# Side-chain swaps in a nanobody against a DUF1844 protein

The target is a bacterial DUF1844 domain-containing protein, or possibly one domain of it.

Target sequence: MPEQTMFTEFLMGIASSAFIYLGLVEHPATGKRQVDLMAAKESIDMLSMLRDKTRGNLTSGEERFFEEILSDLRMQFVSMRKQ

Starting nanobody: EVQLVESGGGLVQPGGSLRLSCAASGFPLRYLIMSWVRQAPGKGLEWIGEIGPEGNINYNPSLKSLVTISRDNSKNTLYLQMNSLRAEDTATYYCTALLHVHLGGNTYMEYWGQGTTVTVSS

Co-folded model of the target and the binder:
């Protein structure tokens, strides 16, 4: 089994929780979509904290990935709040 | 409702080339670990290679010279280019995706397409 970088997999673990609680991905335990904006916000806030603490220590691929996923999550969060 | 649909399979002569596509829907594939896997008739699964969220590609060393994996994020599509095909490359080719989920522990959500059949025959 080839390995992706451990850091990218760690970030995706947190980001996927946000995607799940934003309703984009079915919850793995129930197989159903569910929205929990407080849980989504917690995951996004954790990613934001990690972005701040890792600034200057990422490869360019990691930085682009991090920037794009945070931007997508923040946009989805705002969209869900308006509903 | 992540869904993967492979296409592009068919009959090809030995020495020929073929490009397979895997159309993803329901989630941006750029955030997934996307893989190609094949199963020859009566054989087990054989991993061909993968592309990760950062764009890093890893290949099965025994197939590296024969295949190229790529993706087009704007079309949400994964590709497998195969060259110099041999009879032993006859198989059903599957597109797979892994989403790492950290909900109460490390888990992966795994998605599979239905497969597309490639037959290499003279």
């Amino acid at each position: 089994m080839p390995e992706q970088t451990m850091f990218t997999e760690f970030l995706m673990g947190i980001a996927s929780s946000a995607f799940i609680y934003l309703g984009l991905v079915e919850h793995p335990a129930t197989g159903k979509r569910q929205v929990d904006l407080m849980a989504a916000k917690e995951s996004i806030d954790m990613l934001s904290m990690l972005r701040d603490k890792t600034r200057g220590n990422l490869t360019s691929g990691e930085e682009r990935f991090f920037e794009e996923i945070l931007s997508d999550l923040r946009m989805q969060f705002v969209s869900m709040r308006k509903q | 409702e992540v869904q993967l649909v492979e296409s592009g399979g068919g009959l090809v002569q030995p020495g020929g080339s073929l490009r397979l596509s895997c159309a993803a829907s329901g989630f941006p594939l750029r955030y997934l670990i996307m893989s190609w896997v094949r199963q020859a008739p009566g054989k087990g699964l054989e991993w061909i290679g993968e592309i990760g969220p950062e764009g890093n590609i890893n290949y099965n060393p025994s197939l590296k010279s024969l295949v190229t994996i790529s993706r087009d994020n704007s079309k949400n599509t994964l590709y497998l280019q195969m060259n110099s095909l041999r009879a032993e490359d006859t198989a059903t080719y599957y597109c797979t995706a892994l989403l790492h989920v950290h909900l109460g522990g490390n888990t992966y959500m795994e998605y599979w397409g239905q497969g597309t059949t490639v037959t290499v025959s003279s």

The site is mostly helical. It includes the target's hydrophobic Met12, Phe19, Phe65 and Ile69, its acidic Glu9, Glu62, Glu68 and Asp72, and a loop stretch from Leu24 to Pro28. All structures and binding effects here are computed rather than measured.

Each step is compared with the current lead, initially the starting nanobody. Swaps always refer to the binder.

## Step 1: p.His102Tyr + p.Leu103His

This CDR3 pair is computed to be neutral. Tyr102 trades backbone hydrogen bonds with target Gly13 and Ser17 for one with Ser16. Leu103 lies against target Ser17, Ile20, Tyr21, His27 and Pro28, whereas histidine keeps only His27. The contacts do not explain why this costs so little.

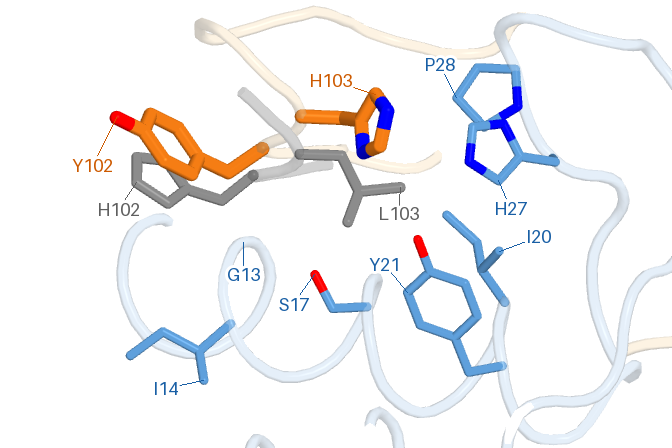
The swaps p.His102Tyr + p.Leu103His, with old side chains gray, new ones orange, and target residues including Gly13, Ile20 and His27 blue. These views use one predicted model apiece and draw its polar contacts as dashes; the text follows the consensus of the predictions, so the two can differ.

## Step 2: p.Glu50Leu + p.Val101Met + p.His102Gly

Predicted binding hardly moves with these swaps. Leu50 adds target Met1 to its Pro2 contact, and Met101 reaches beyond target Ile20 to Ser16 and Pro28. Gly102 loses the histidine's packing and backbone hydrogen bonds, so gains and losses may cancel.

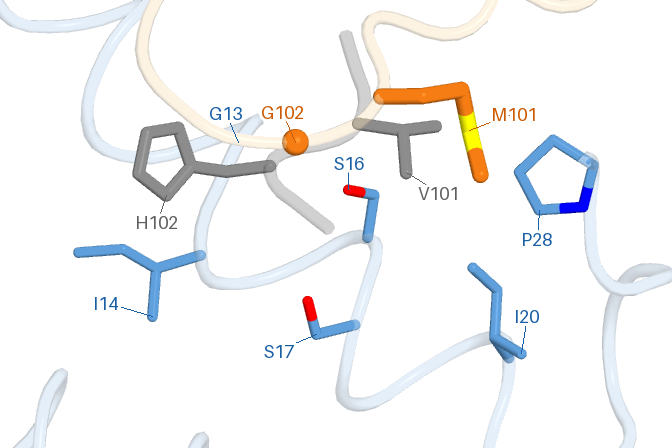
The swaps p.Val101Met + p.His102Gly near target Gly13, Ser16, Ile20 and Pro28.

## Step 3: p.Ile33Arg + p.Gly52Ala + p.Val101Asp

The computed effect of this trio is negligible. Arg33 forms a salt bridge with target Glu9, which isoleucine only grazes. Ala52 has no stable partner, and Asp101 shifts from target Ile20 to Pro28. The cost of stripping water from the new charges may offset the bridge.

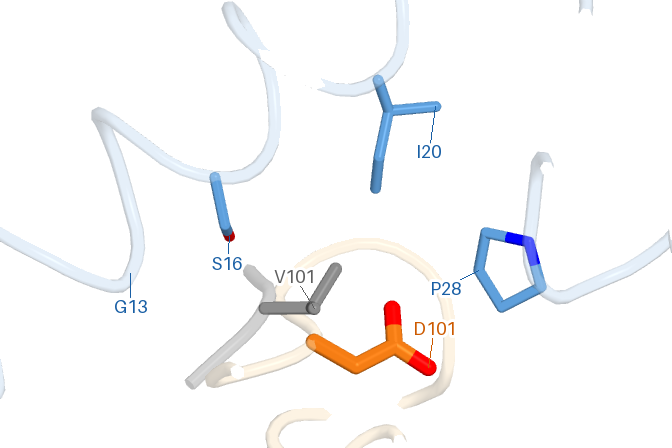
The swap p.Val101Asp beside target Ile20 and Pro28.

## Step 4: p.Phe27Met + p.Tyr31Ile + p.Glu50Val

Together, these swaps are computed to be unfavorable. In the current lead, Phe27 rests on target Phe19 and Val25, and Glu50 on target Pro2. Binder Tyr31 sits among target Met12, Phe19, Phe65 and Ile69. The variant cannot be placed reliably, so losing the CDR1 rings is only a plausible cause.

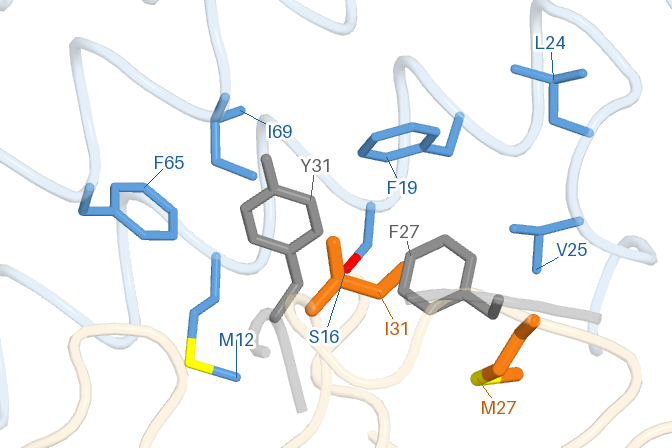
The swaps p.Phe27Met + p.Tyr31Ile with target Met12, Phe19, Val25 and Phe65.

## Step 5: p.Tyr31Leu + p.Val101Gln

The prediction for this pair is unfavorable, and its bound geometry is uncertain. Leucine lacks tyrosine's ring and hydroxyl, while glutamine puts a polar group where valine meets target Ile20. Either swap could be responsible.

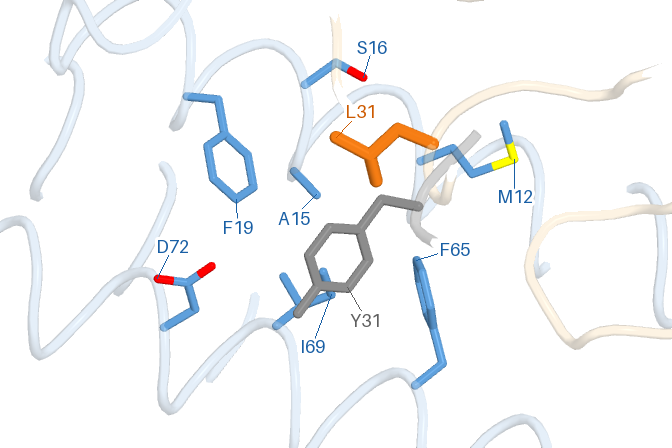
The swap p.Tyr31Leu among target Met12, Phe19, Ile69 and Asp72.

## Step 6: p.Tyr108Phe

This CDR3 swap is computed to make no real difference. Removing the hydroxyl ends a hydrogen bond to target Glu9 and leaves no lasting contact. Water may serve that carboxylate equally well.

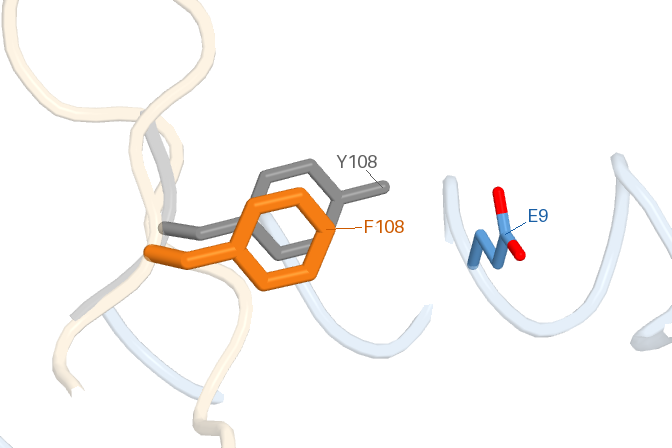
The swap p.Tyr108Phe beside target Glu9.

## Step 7: p.Tyr31Asn

Asparagine here is computed to be unfavorable. Besides its hydrophobic packing, Tyr31 hydrogen-bonds to target Asp72 and the Glu68 backbone. No dependable model of the variant complex emerges, but a short amide probably cannot fill both roles.

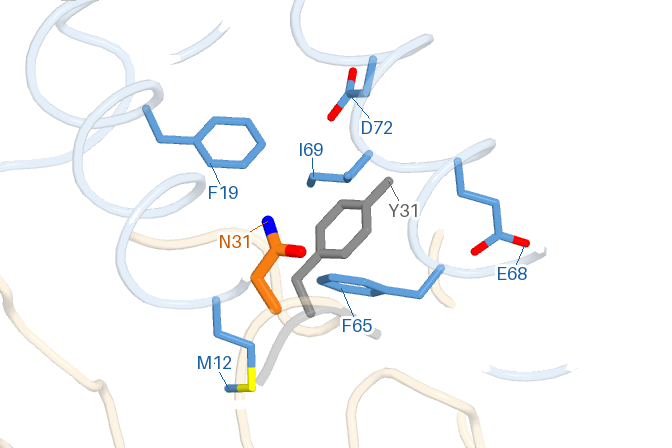
The swap p.Tyr31Asn with target Phe19, Glu68 and Asp72.

## Step 8: p.Phe27Arg

An unfavorable effect is computed for arginine at this position. The swap replaces a ring lying on target Phe19 and Val25 with a flexible, charged chain. That likely suits the nonpolar patch poorly, although the new arrangement is unresolved.

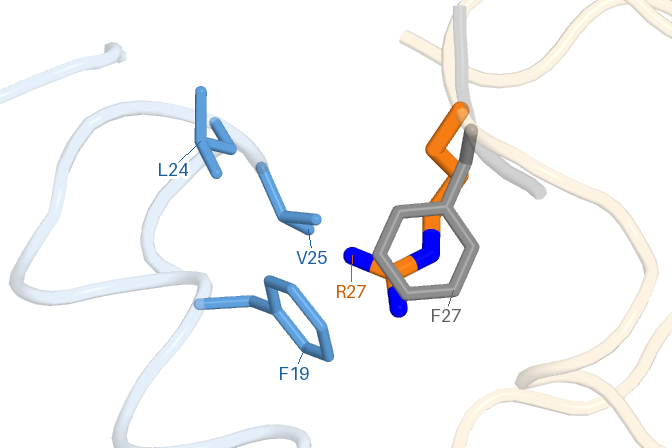
The swap p.Phe27Arg near target Phe19, Leu24 and Val25.

## Step 9: p.Tyr108Asp

Aspartate leaves predicted binding about level. The hydrogen bond to target Glu9 disappears, as it does with phenylalanine. Agreement between such different replacements suggests that the bond contributes little.

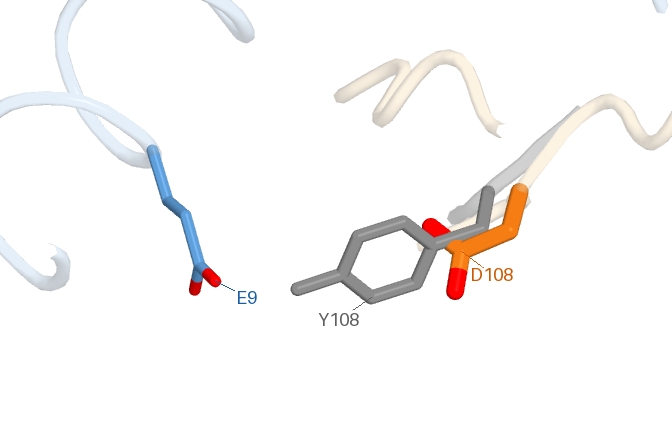
The swap p.Tyr108Asp beside target Glu9.

## Step 10: p.His100Pro

This CDR3 swap is computed to be strongly favorable, and the variant becomes the current lead. Histidine contacts target Glu9 and Gly13 and hydrogen-bonds to the Glu9 backbone. Proline gives up that bond, lies against target Glu9 and Met12, and keeps a backbone hydrogen bond to Ser16.

Binder Ile33 and His102 also gain packing against target Glu9 and Phe10, respectively. Proline's nonpolar ring may help both by covering the methionine and by restraining the loop in a suitable shape.

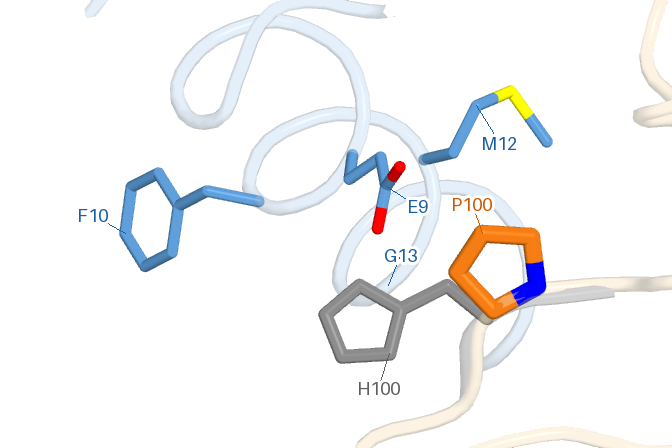
The swap p.His100Pro with target Glu9, Phe10, Met12 and Gly13.

## Step 11: p.Val101Gln + p.Met109His

Against the current lead, this pair is computed to be strongly unfavorable. Val101 now only skims the target, whereas Met109 covers target Val25 and Pro28. Losing that nonpolar cover may matter, but the variant has no trustworthy placement and glutamine could share the blame.

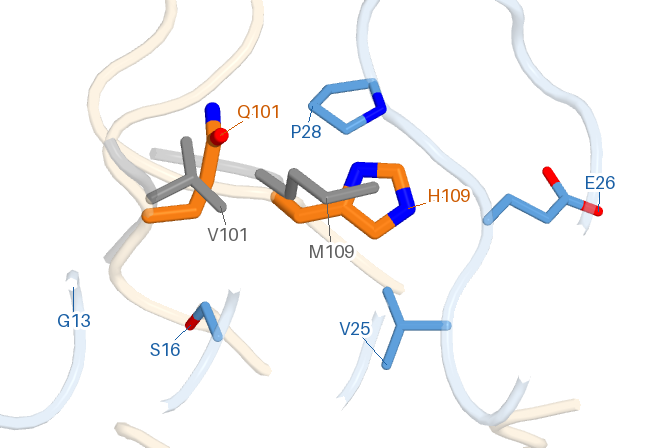
The swaps p.Val101Gln + p.Met109His near target Ser16, Val25 and Pro28.

## Step 12: p.Tyr31Val

Valine is computed to be highly unfavorable. It touches target Phe19, Phe65 and Ile69 but loses tyrosine's contact with Met12 and hydrogen bond to Asp72. Hydrophobicity alone seems insufficient here: reach and a polar tip probably matter too.

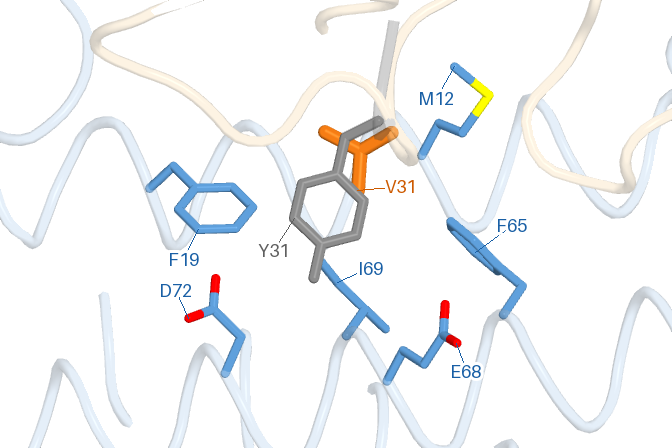
The swap p.Tyr31Val among target Met12, Phe19, Ile69 and Asp72.

## Step 13: p.Asn58Glu + p.Leu103Ile

These swaps come out neutral in the prediction. Glu58 in CDR2 meets target Pro2, where asparagine merely brushes the target's N-terminus. Ile103 keeps all of leucine's partners, as befits a similarly sized hydrophobic residue.

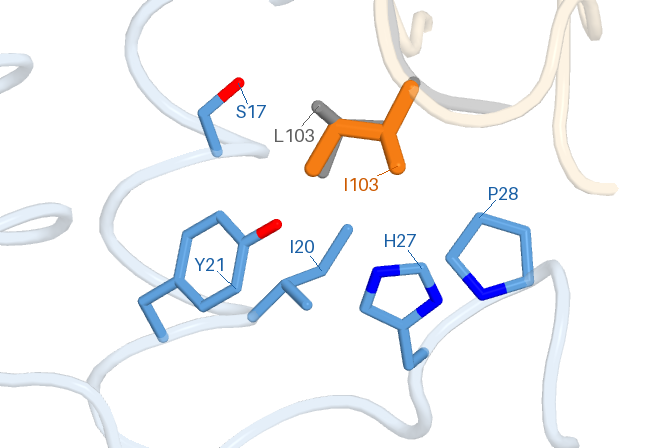
The swap p.Leu103Ile against target Ile20, Tyr21, His27 and Pro28.

## Step 14: p.Pro53Leu + p.Glu110Asp

The pair is computed to be favorable, and both swaps join the current lead. In CDR2, Pro53 contacts target Thr8 and Phe65. Leucine extends this to Gln4, Glu9 and Met12, and its backbone hydrogen-bonds to Gln4. Binder residue 110 has no persistent contact in either form, so broader packing by Leu53 is the likelier cause, though it is not tested alone.

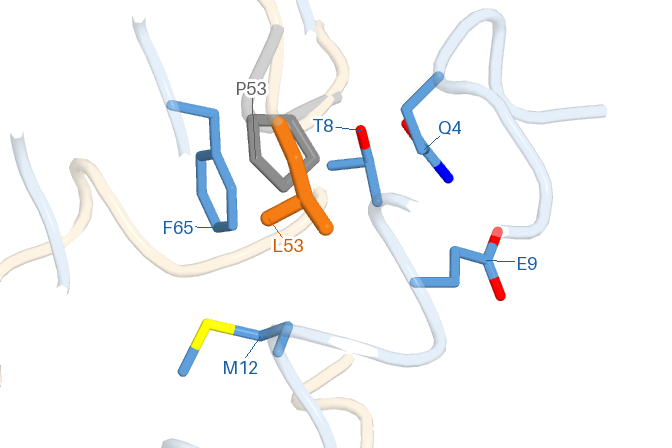
The swap p.Pro53Leu with target Gln4, Thr8, Met12 and Phe65.

## Step 15: p.Gly26Val

No appreciable change is computed for this CDR1 swap. Glycine and valine both make only glancing contact with target Leu24, so the added bulk probably buries little surface.

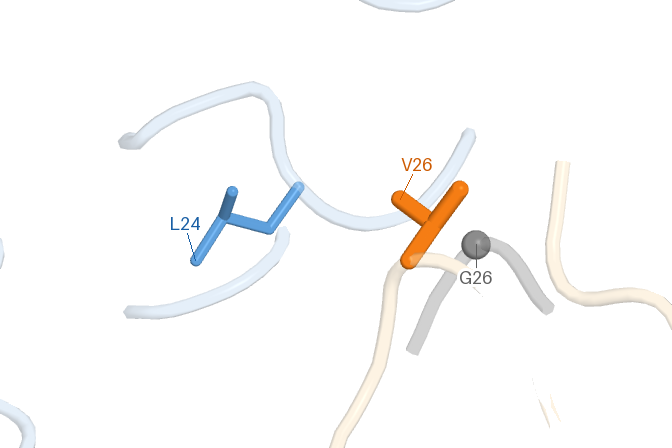
The swap p.Gly26Val near target Leu24.

## Step 16: p.Arg30Lys

Lysine is computed to be about equivalent to arginine. It retains the CDR1 salt bridge to target Glu68 and adds one to Asp72, while small contacts with target Glu3 and Gln4 are lost elsewhere. An extra charge pair need not improve predicted binding.

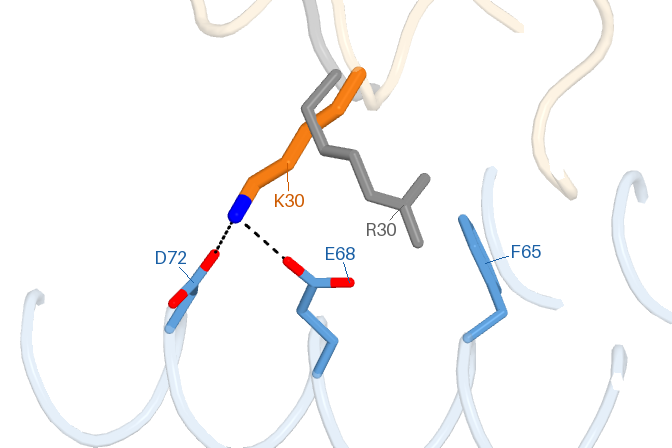
The swap p.Arg30Lys beside target Phe65, Glu68 and Asp72.

## Step 17: p.Glu54Leu + p.Asn56Ser + p.Val101Thr

This combination is computed to be favorable and is carried forward. Glu54 hydrogen-bonds to target Thr8 and the Thr5 backbone. Leucine forfeits those bonds but gains packing against target Glu62 and Phe65. Ser56 drops asparagine's contact with target Glu3, and Thr101 remains peripheral. A nonpolar residue at 54 may better suit its aromatic and acidic neighbors, but the swaps' effects cannot be separated.

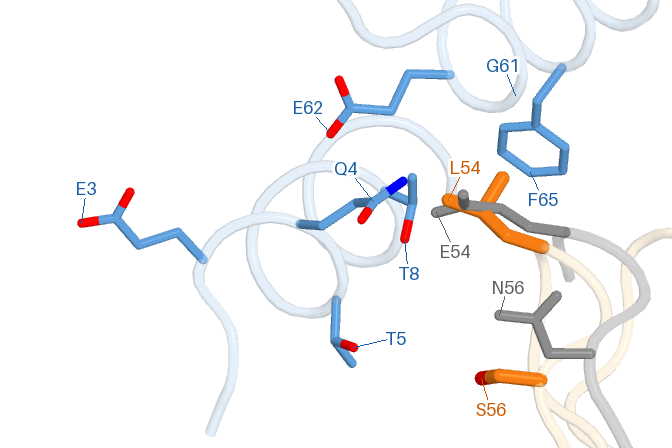
The swaps p.Glu54Leu + p.Asn56Ser near target Glu3, Thr8, Glu62 and Phe65.

## The resulting design

The best design overall carries p.Pro53Leu + p.Glu54Leu + p.Asn56Ser + p.His100Pro + p.Val101Thr + p.Glu110Asp. Its computed binding is far more favorable than that of the start, with moderate confidence in the modelled interface.

Final sequence: EVQLVESGGGLVQPGGSLRLSCAASGFPLRYLIMSWVRQAPGKGLEWIGEIGLLGSINYNPSLKSLVTISRDNSKNTLYLQMNSLRAEDTATYYCTALLPTHLGGNTYMDYWGQGTTVTVSS

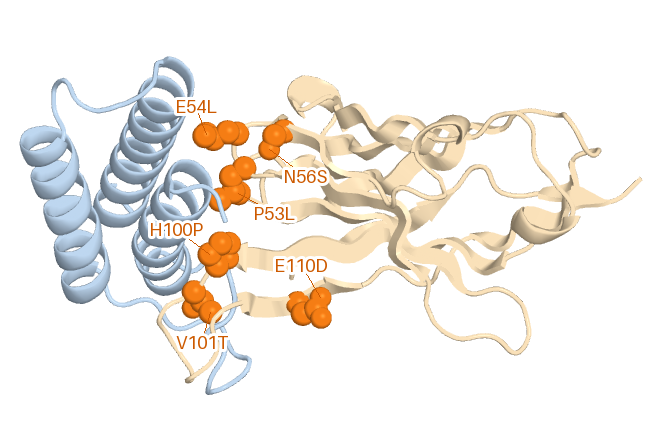
The whole final complex, with the target pale blue, the binder pale orange, and side chains that differ from the start as orange spheres.

## What this target wants from a binder

In CDR1, the predictions favor Phe27 against target Phe19 and Val25, and Tyr31 spanning the hydrophobic patch to target Asp72. They argue against arginine at 27 and smaller side chains at 31. Either arginine or lysine at 30 can pair with target Glu68.

In CDR3, they most clearly favor Pro100 against target Glu9 and Met12. Combined swaps also support leucines at binder positions 53 and 54, around target Thr8 and Phe65, and warn against pairing Gln101 with His109. Keeping Met109 on target Val25 and Pro28 is the cautious choice.

Binder positions 26, 102, 103 and 108 tolerate the replacements tried. Overall, the predictions favor keeping the CDR1 rings and extending nonpolar packing around target Met12 and Phe65, while added salt bridges bring no evident gain.